Engineer: The target is a nucleotidyltransferase family protein from Negativibacillus: MNKQPFLSAIVMACGKGRRFGGNKLTALLDGKELIRYTLDALPAHRFGEILVVTCHPEVMELVSQYPAPFRCIRTDDEQGEQDSTIRCGVRELSLQSEGCLFVAADQPLKLTSSLEQQVDTFVECWQRGEECFVALSFAGKKGNPVFFPKSSYPQLAALLPGQTGSTVLKAHPEQLVLSPAQHPWEMADVDRPEDLLELERIVQENICRNIL

The starting nanobody, numbered sequentially along its chain, is: EVQLVESGGGVVQPGGSLRLSCAASGFTISDYVMYWYRQAAGIERELIAAISPRGSAIYVDSVKGRFTISRDNSENTMYLQMNSLRAEDTGLYYCARLDEEDDFPERFKNREKSWGQGTLVTVSS

Here is the predicted structure of the unmutated complex.
Amino acid sequence: MNKQPFLSAIVMACGKGRRFGGNKLTALLDGKELIRYTLDALPAHRFGEILVVTCHPEVMELVSQYPAPFRCIRTDDEQGEQDSTIRCGVRELSLQSEGCLFVAADQPLKLTSSLEQQVDTFVECWQRGEECFVALSFAGKKGNPVFFPKSSYPQLAALLPGQTGSTVLKAHPEQLVLSPAQHPWEMADVDRPEDLLELERIVQENICRNIL
Amino acid sequence: EVQLVESGGGVVQPGGSLRLSCAASGFTISDYVMYWYRQAAGIERELIAAISPRGSAIYVDSVKGRFTISRDNSENTMYLQMNSLRAEDTGLYYCARLDEEDDFPERFKNREKSWGQGTLVTVSS
Repeated sequence: MNKQPFLSAIVMACGKGRRFGGNKLTALLDGKELIRYTLDALPAHRFGEILVVTCHPEVMELVSQYPAPFRCIRTDDEQGEQDSTIRCGVRELSLQSEGCLFVAADQPLKLTSSLEQQVDTFVECWQRGEECFVALSFAGKKGNPVFFPKSSYPQLAALLPGQTGSTVLKAHPEQLVLSPAQHPWEMADVDRPEDLLELERIVQENICRNIL
Repeated sequence: EVQLVESGGGVVQPGGSLRLSCAASGFTISDYVMYWYRQAAGIERELIAAISPRGSAIYVDSVKGRFTISRDNSENTMYLQMNSLRAEDTGLYYCARLDEEDDFPERFKNREKSWGQGTLVTVSS
């Protein structure tokens, strides 16, 4: 199959990080804003669009520094609820979109090579005419990010308060494919300020070299 | 054997200063993320400050601008300089070390800590 799908990514970047006392996405991990690790890890050449959905002006300014296919989508929900953020992002998807990777902005340690493999898995499924959800995983436990097929977009757009992408995923368990991460630390999130210091060594030893 | 021994606690009036010390043995202090925690009566320990091997430091909002974490690598000792002390700063202060990953390779955010015994700080008029 020579045809390639138009792929989208939605970066969920509206959460406040209540334990941080401020915007965790612009807090520094090893001297670099947390969200930049997430954005820089994305294999941007694989996507026709990357929508960063946020309610934070400082995130909007940061994203303005990124070239196509990155663009920022402002959400009305200042509380950063997942259902609202997902509906906002899905509403803005290109009509050409055949699949969308939902990315958590507070999980900074993804390897680009793991994300490339996840894209390859989704594309192969799409080329076979199959409707697959593809989740990054470690040791058989699924995590983020997750690819959603176009067929799931109506359900994502209709999420009720308190629902998430997991709600849609659980409705289609036989369509879930796991794509393994290379290291368990790829699954780490940042919730507390001390997490930034605890992850510094991993960044220094692994992330900068692996991206290059 | 990893040991952390805190000292420098005492009774001080509001607005006063104290300097806490954490003497480390069994490991090199500059190779690890090190912490100060505080425990008031009946409450869980709360993070106050931390310092990384690179010397990056963080502080919780309630102590920013008043407390300074530092270390002296030649003495293998960490410090907490506490200025402008308030009544709510009263509590038992612990130093802690972030343990190595090899005991729990799947846990990068919830790694265990090694703890000292604590030193009491009382701020009262």

Analyst: Structures and outcomes are computed rather than measured, with each mutation's effect inferred from the predicted interface.

Engineer: How does the first trial, E106→L in the binder's CDR3, fare?

Analyst: It ranks far lower than the start, our baseline. E106 only grazes target P184, and the variant has no reliable pose, so contacts don't explain the drop.

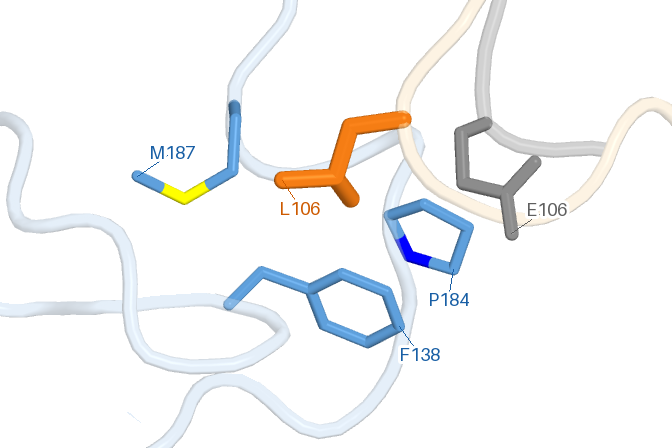
E106→L overlaid on the baseline pose near target F138, P184 and M187, with the old side chain gray, the new orange and target residues blue. Only one of the repeated predictions is pictured each time, with dashes for its possible hydrogen bonds; only those that persist from model to model count as bonds in the text.

Engineer: What about S56→F in CDR2?

Analyst: It underperforms badly in silico. S56 hydrogen-bonds to target E200, while the variant cannot be placed confidently. Phenylalanine's ring cannot donate that bond, which may be the cost.

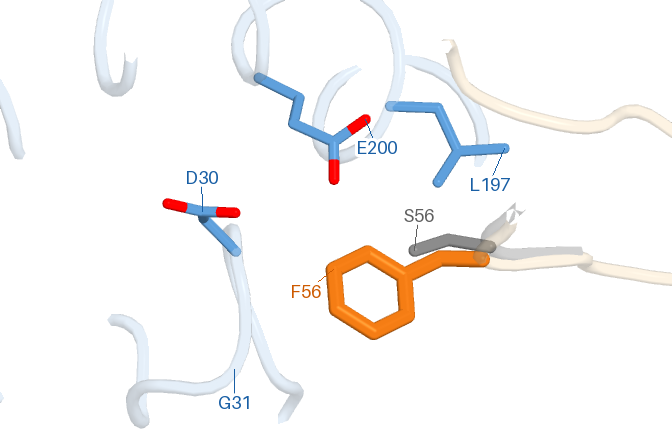
S56→F with target D30, L197 and E200.

Engineer: And S52→R, in the same loop?

Analyst: That ranks far lower. S52 sits against target L197 and hydrogen-bonds to E200. The variant's placement is uncertain, but arginine is plausibly too long to fit against this helix.

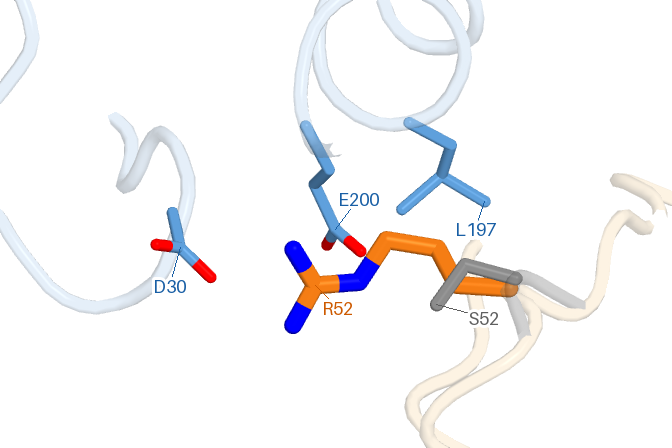
S52→R overlaid on the baseline pose near target D30, L197 and E200.

Engineer: What does K109→R do in CDR3?

Analyst: It ranks lower. K109 forms salt bridges with target D189 and D191. Arginine keeps the charge yet yields no dependable pose, suggesting that shape matters too.

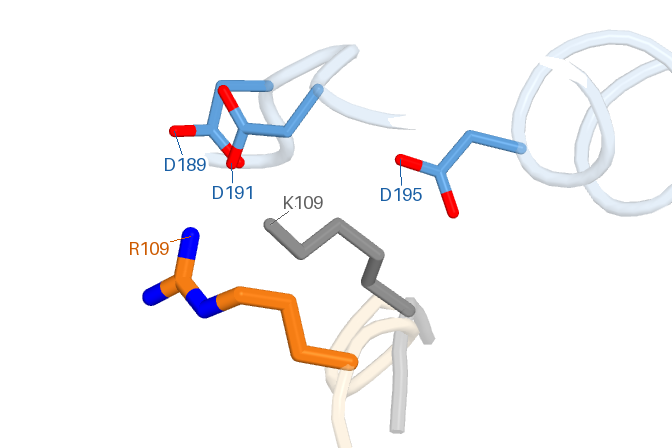
K109→R overlaid on the baseline pose near target D189, D191 and D195.

Engineer: How about A50→E/R54→S/P105→Y, across CDR2 and CDR3?

Analyst: The set ranks far below the baseline. Binder R54 had paired with target D30 and leaned on Q204, while A50 and P105 only brushed target L197 and P184, respectively. No convincing pose emerges, and the blame cannot be apportioned.

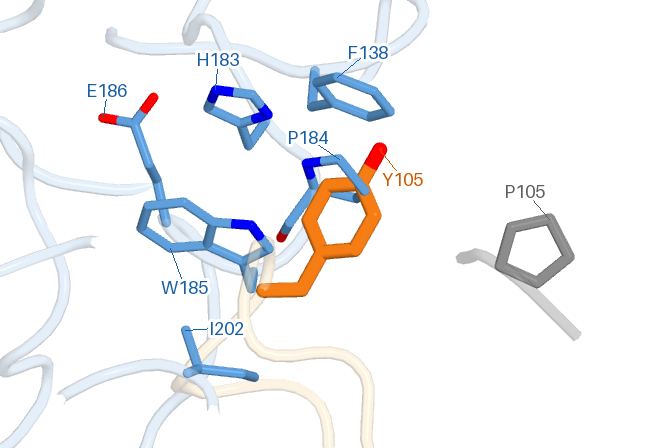
P105→Y overlaid on the baseline pose near target F138, P184 and W185.

Engineer: And S56→R/P105→A/F108→V?

Analyst: It ranks about level, so the baseline stays. R56 replaces serine's hydrogen bond with a salt bridge to target E200, touches L28 and L197, and bonds to L28's backbone. Binder position 105 remains peripheral, while V108 keeps target W185 and trades I202 for A188. Position 56 apparently has room for a long polar side chain.

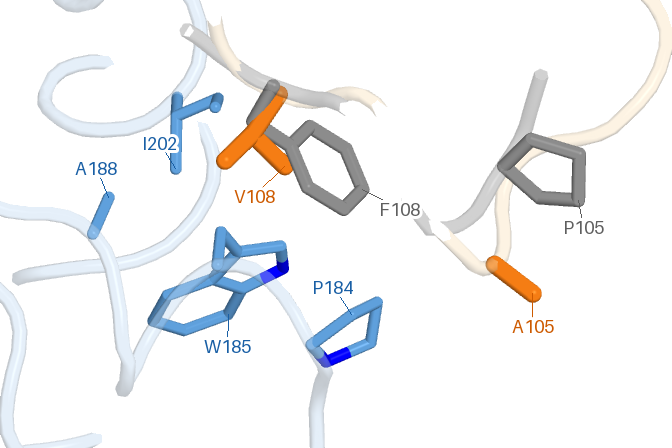
F108→V and P105→A with target P184, W185, A188 and I202.

Engineer: What happens with I51→F in CDR2?

Analyst: It underperforms by a wide margin in silico. I51 scarcely reaches target L197, and the variant lacks a trustworthy pose. Contacts offer no explanation, though the ring might disturb the nanobody's own packing.

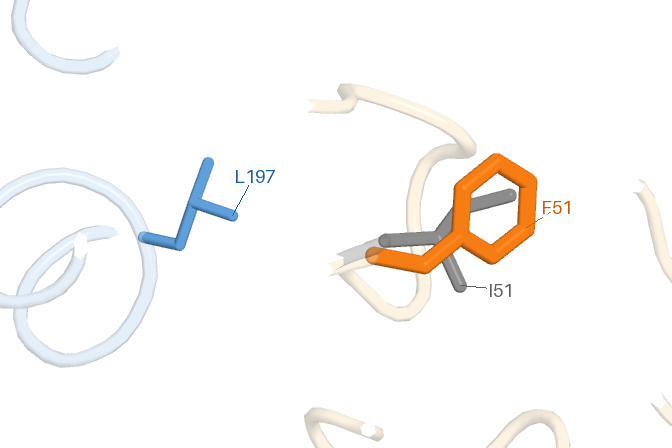
I51→F with target L197.

Engineer: And R54→Q?

Analyst: The ranking is essentially unchanged, and the baseline keeps R54. Glutamine loses the salt bridge to target D30 but stays against Q204 and hydrogen-bonds to it, perhaps compensating.

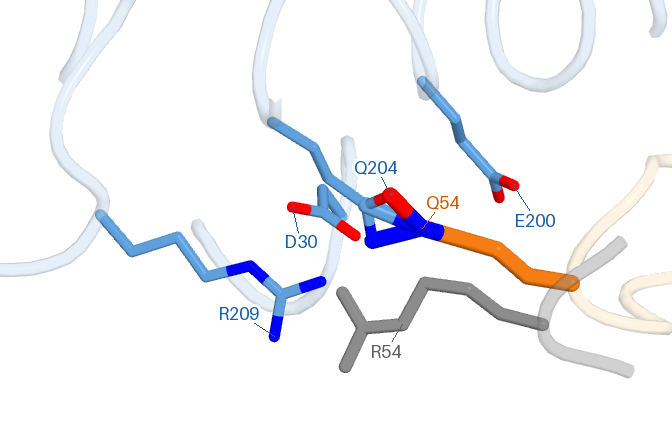
R54→Q with target D30, E200 and Q204.

Engineer: What about E100→R/F108→L/E112→K, all in CDR3?

Analyst: It ranks far higher and becomes the baseline. Binder position 100 goes from no stable contact to lying near the like-charged target R201. L108 gives up phenylalanine's packing on target W185 and I202, only skimming R192, E198 and L199. Binder position 112 has no lasting contact either way. These contacts don't explain the gain. Replacing two glutamates with basic residues may suit this acidic surface, but no mutation is isolated.

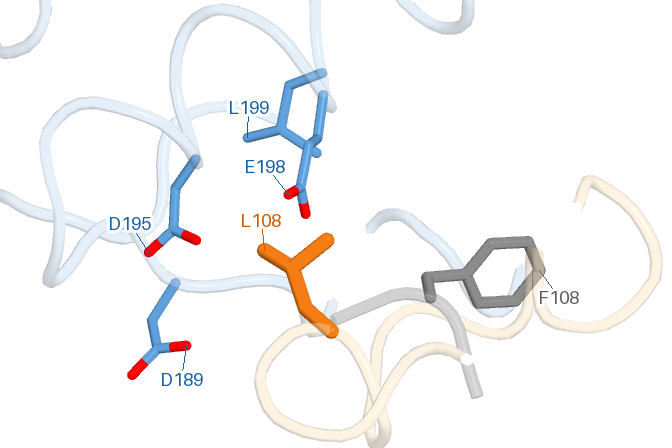
F108→L, with the old binder overlaid on the new pose, near target D195, E198 and L199.

Engineer: From there, how does S56→N/F104→L/E106→R do?

Analyst: It outperforms the baseline in silico, and all three carry forward. N56 preserves the hydrogen bond to target E200, and CDR3 position 104 shifts from target F138 to W185. R106 loses glutamate's salt bridge to target K141 but, despite their like charges, bonds to its backbone and rests against it and M187.

Elsewhere, binder L108 gains target A188, binder R111 bonds to target E198's backbone, binder K113 nears target R192, and binder K109 loses its bridge to target D191. The credit belongs to the set.

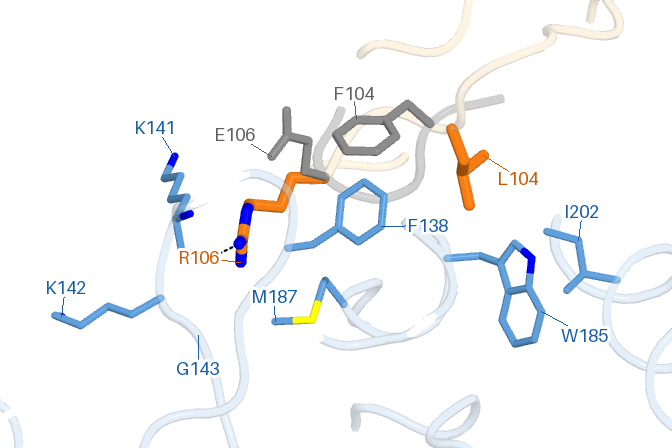
E106→R and F104→L with target F138, K141, W185 and M187.

Engineer: What if L104→F restores the phenylalanine?

Analyst: That ranks higher and is kept. Leucine packed against target W185 alone, whereas the ring spans P184, W185 and I202, probably covering this hydrophobic patch more fully. Binder R54 also gains contact with target E200.

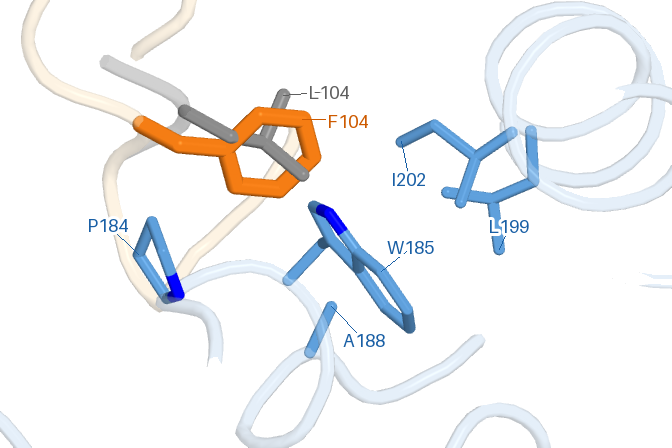
L104→F with target P184, W185 and I202.

Engineer: And R100→E/P105→G/R106→P?

Analyst: It ranks far lower. E100 turns a like-charge contact with target R201 into a salt bridge, and G105, where proline had no steady partner, grazes target A188. However, P106 loses arginine's packing on target K141 and M187 and its backbone bond, which in this baseline goes to K142. Binder L108 also loses target A188. Moving a proline and adding glycine may reshape CDR3.

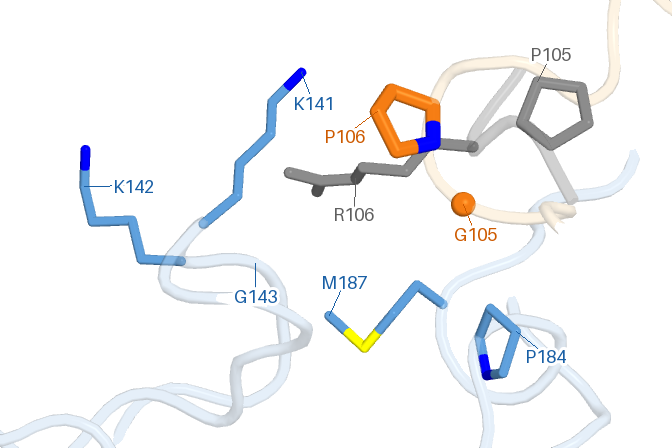
R106→P and P105→G with target K141, K142, P184 and M187.

Engineer: How does R106→E/K112→E/K113→F compare?

Analyst: It underperforms in silico. E106 exchanges arginine's packing and backbone bond for a salt bridge to target K141. Binder position 112 stays unengaged, and F113 drops lysine's approach to target R192. Packing shifts elsewhere too, with binder F104 trading target P184 for L199, so the cause is unclear.

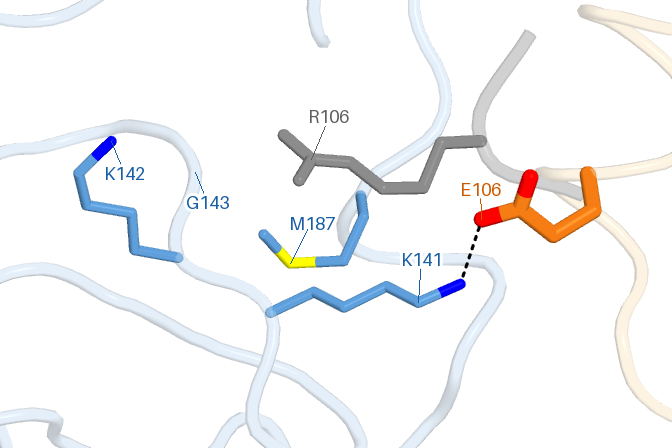
R106→E with target K141, K142 and M187.

Engineer: And R106→E alone?

Analyst: It ranks lower than the baseline. Here E106 holds no steady contact, and binder R111 loses its bond to target E198's backbone. This isolates a preference for arginine over glutamate, plausibly because it can lie along the target loop and donate a hydrogen bond to its backbone.

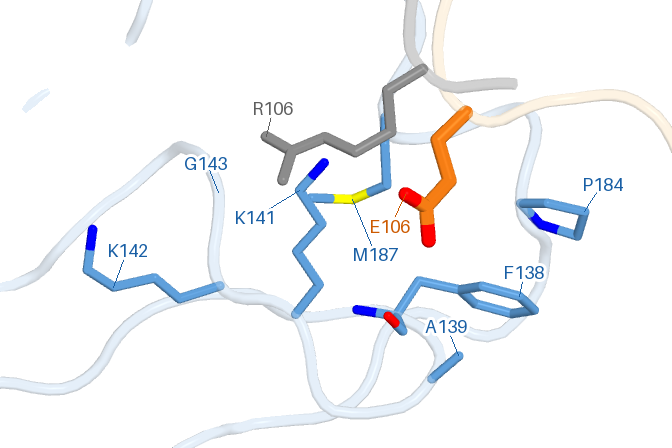
R106→E with target F138, K141, K142 and M187.

Engineer: What does Y35→K do in CDR1?

Analyst: It ranks much lower. Tyrosine both hydrogen-bonds to target E198 and packs against it, while lysine offers a salt bridge. New bridges appear elsewhere, but binder F104, R106 and K109 lose packing on target I202, K141 and R192, respectively. Charge pairing seems a poor substitute for tyrosine's ring and hydroxyl.

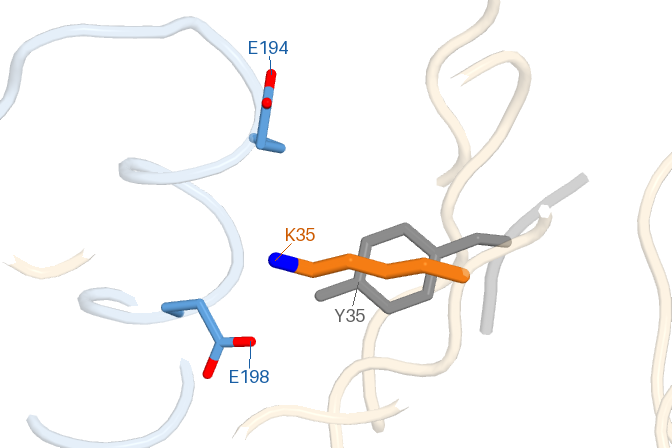
Y35→K with target E194 and E198.

Engineer: And Y35→F/R54→M/R106→P?

Analyst: That heavily underperforms in silico. Lacking the hydroxyl, F35 leaves target E198 for E194. M54 loses the bridge to target D30 while touching E200 and Q204. P106 gives up arginine's hold on the target loop, barely reaching M187 and D189. Binder R107 and R111 gain salt bridges without rescuing the design. Any of the three mutations could contribute.

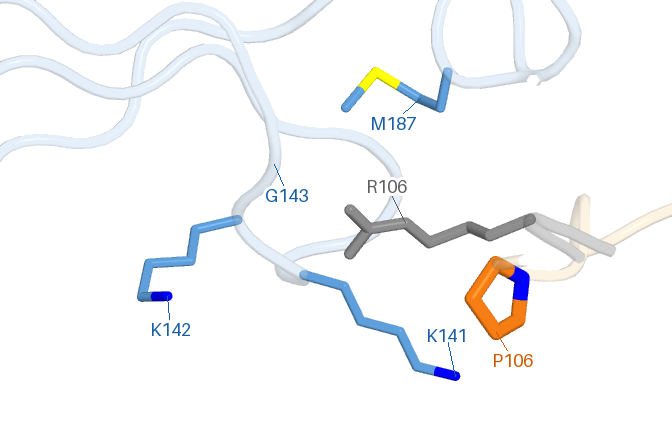
R106→P with target K141, K142 and M187.

Engineer: Which design ranks highest overall?

Analyst: The one carrying S56→N/E100→R/E106→R/F108→L/E112→K, with F104 retained. It ranks far above the start and has a confidently predicted interface: EVQLVESGGGVVQPGGSLRLSCAASGFTISDYVMYWYRQAAGIERELIAAISPRGNAIYVDSVKGRFTISRDNSENTMYLQMNSLRAEDTGLYYCARLDREDDFPRRLKNRKKSWGQGTLVTVSS

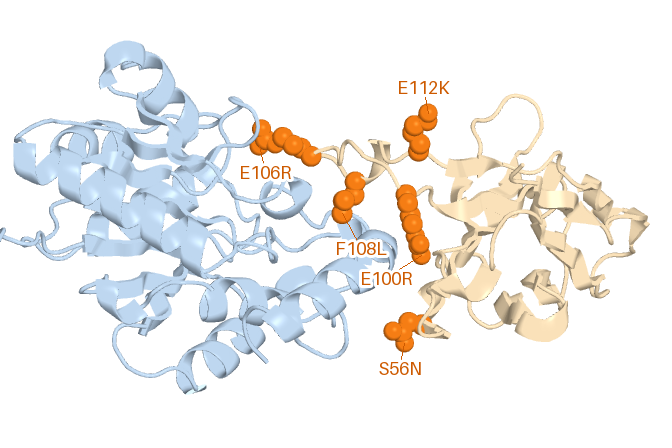
The final complex, with the target pale blue, the binder pale orange and side chains that differ from the start as orange spheres.

Engineer: What does this target want from a binder?

Analyst: The predictions favor packing combined with hydrogen bonding along the target's acidic helix. Binder V33, L47, I58 and L98 supply nonpolar contact with target E194, L197 and E198. Tyrosine at binder position 35 bonds to target E198, while a small serine at 52 and a polar donor at 56 meet target E200. Binder position 54 accepts arginine or glutamine.

In CDR3, they favor phenylalanine at 104 over target P184, W185 and I202, and arginine at 106 along the target's K141–K142 loop. Binder R100, L108 and K112 are supported as a group, and lysine is preferred to arginine at 109 in the starting design.

They disfavor bulkier side chains at binder positions 51 and 52, phenylalanine at 56, lysine at 35, and leucine or glutamate at 106, where proline is also suspect. Trading a packed, hydrogen-bonded contact for a salt bridge alone repeatedly ranks lower.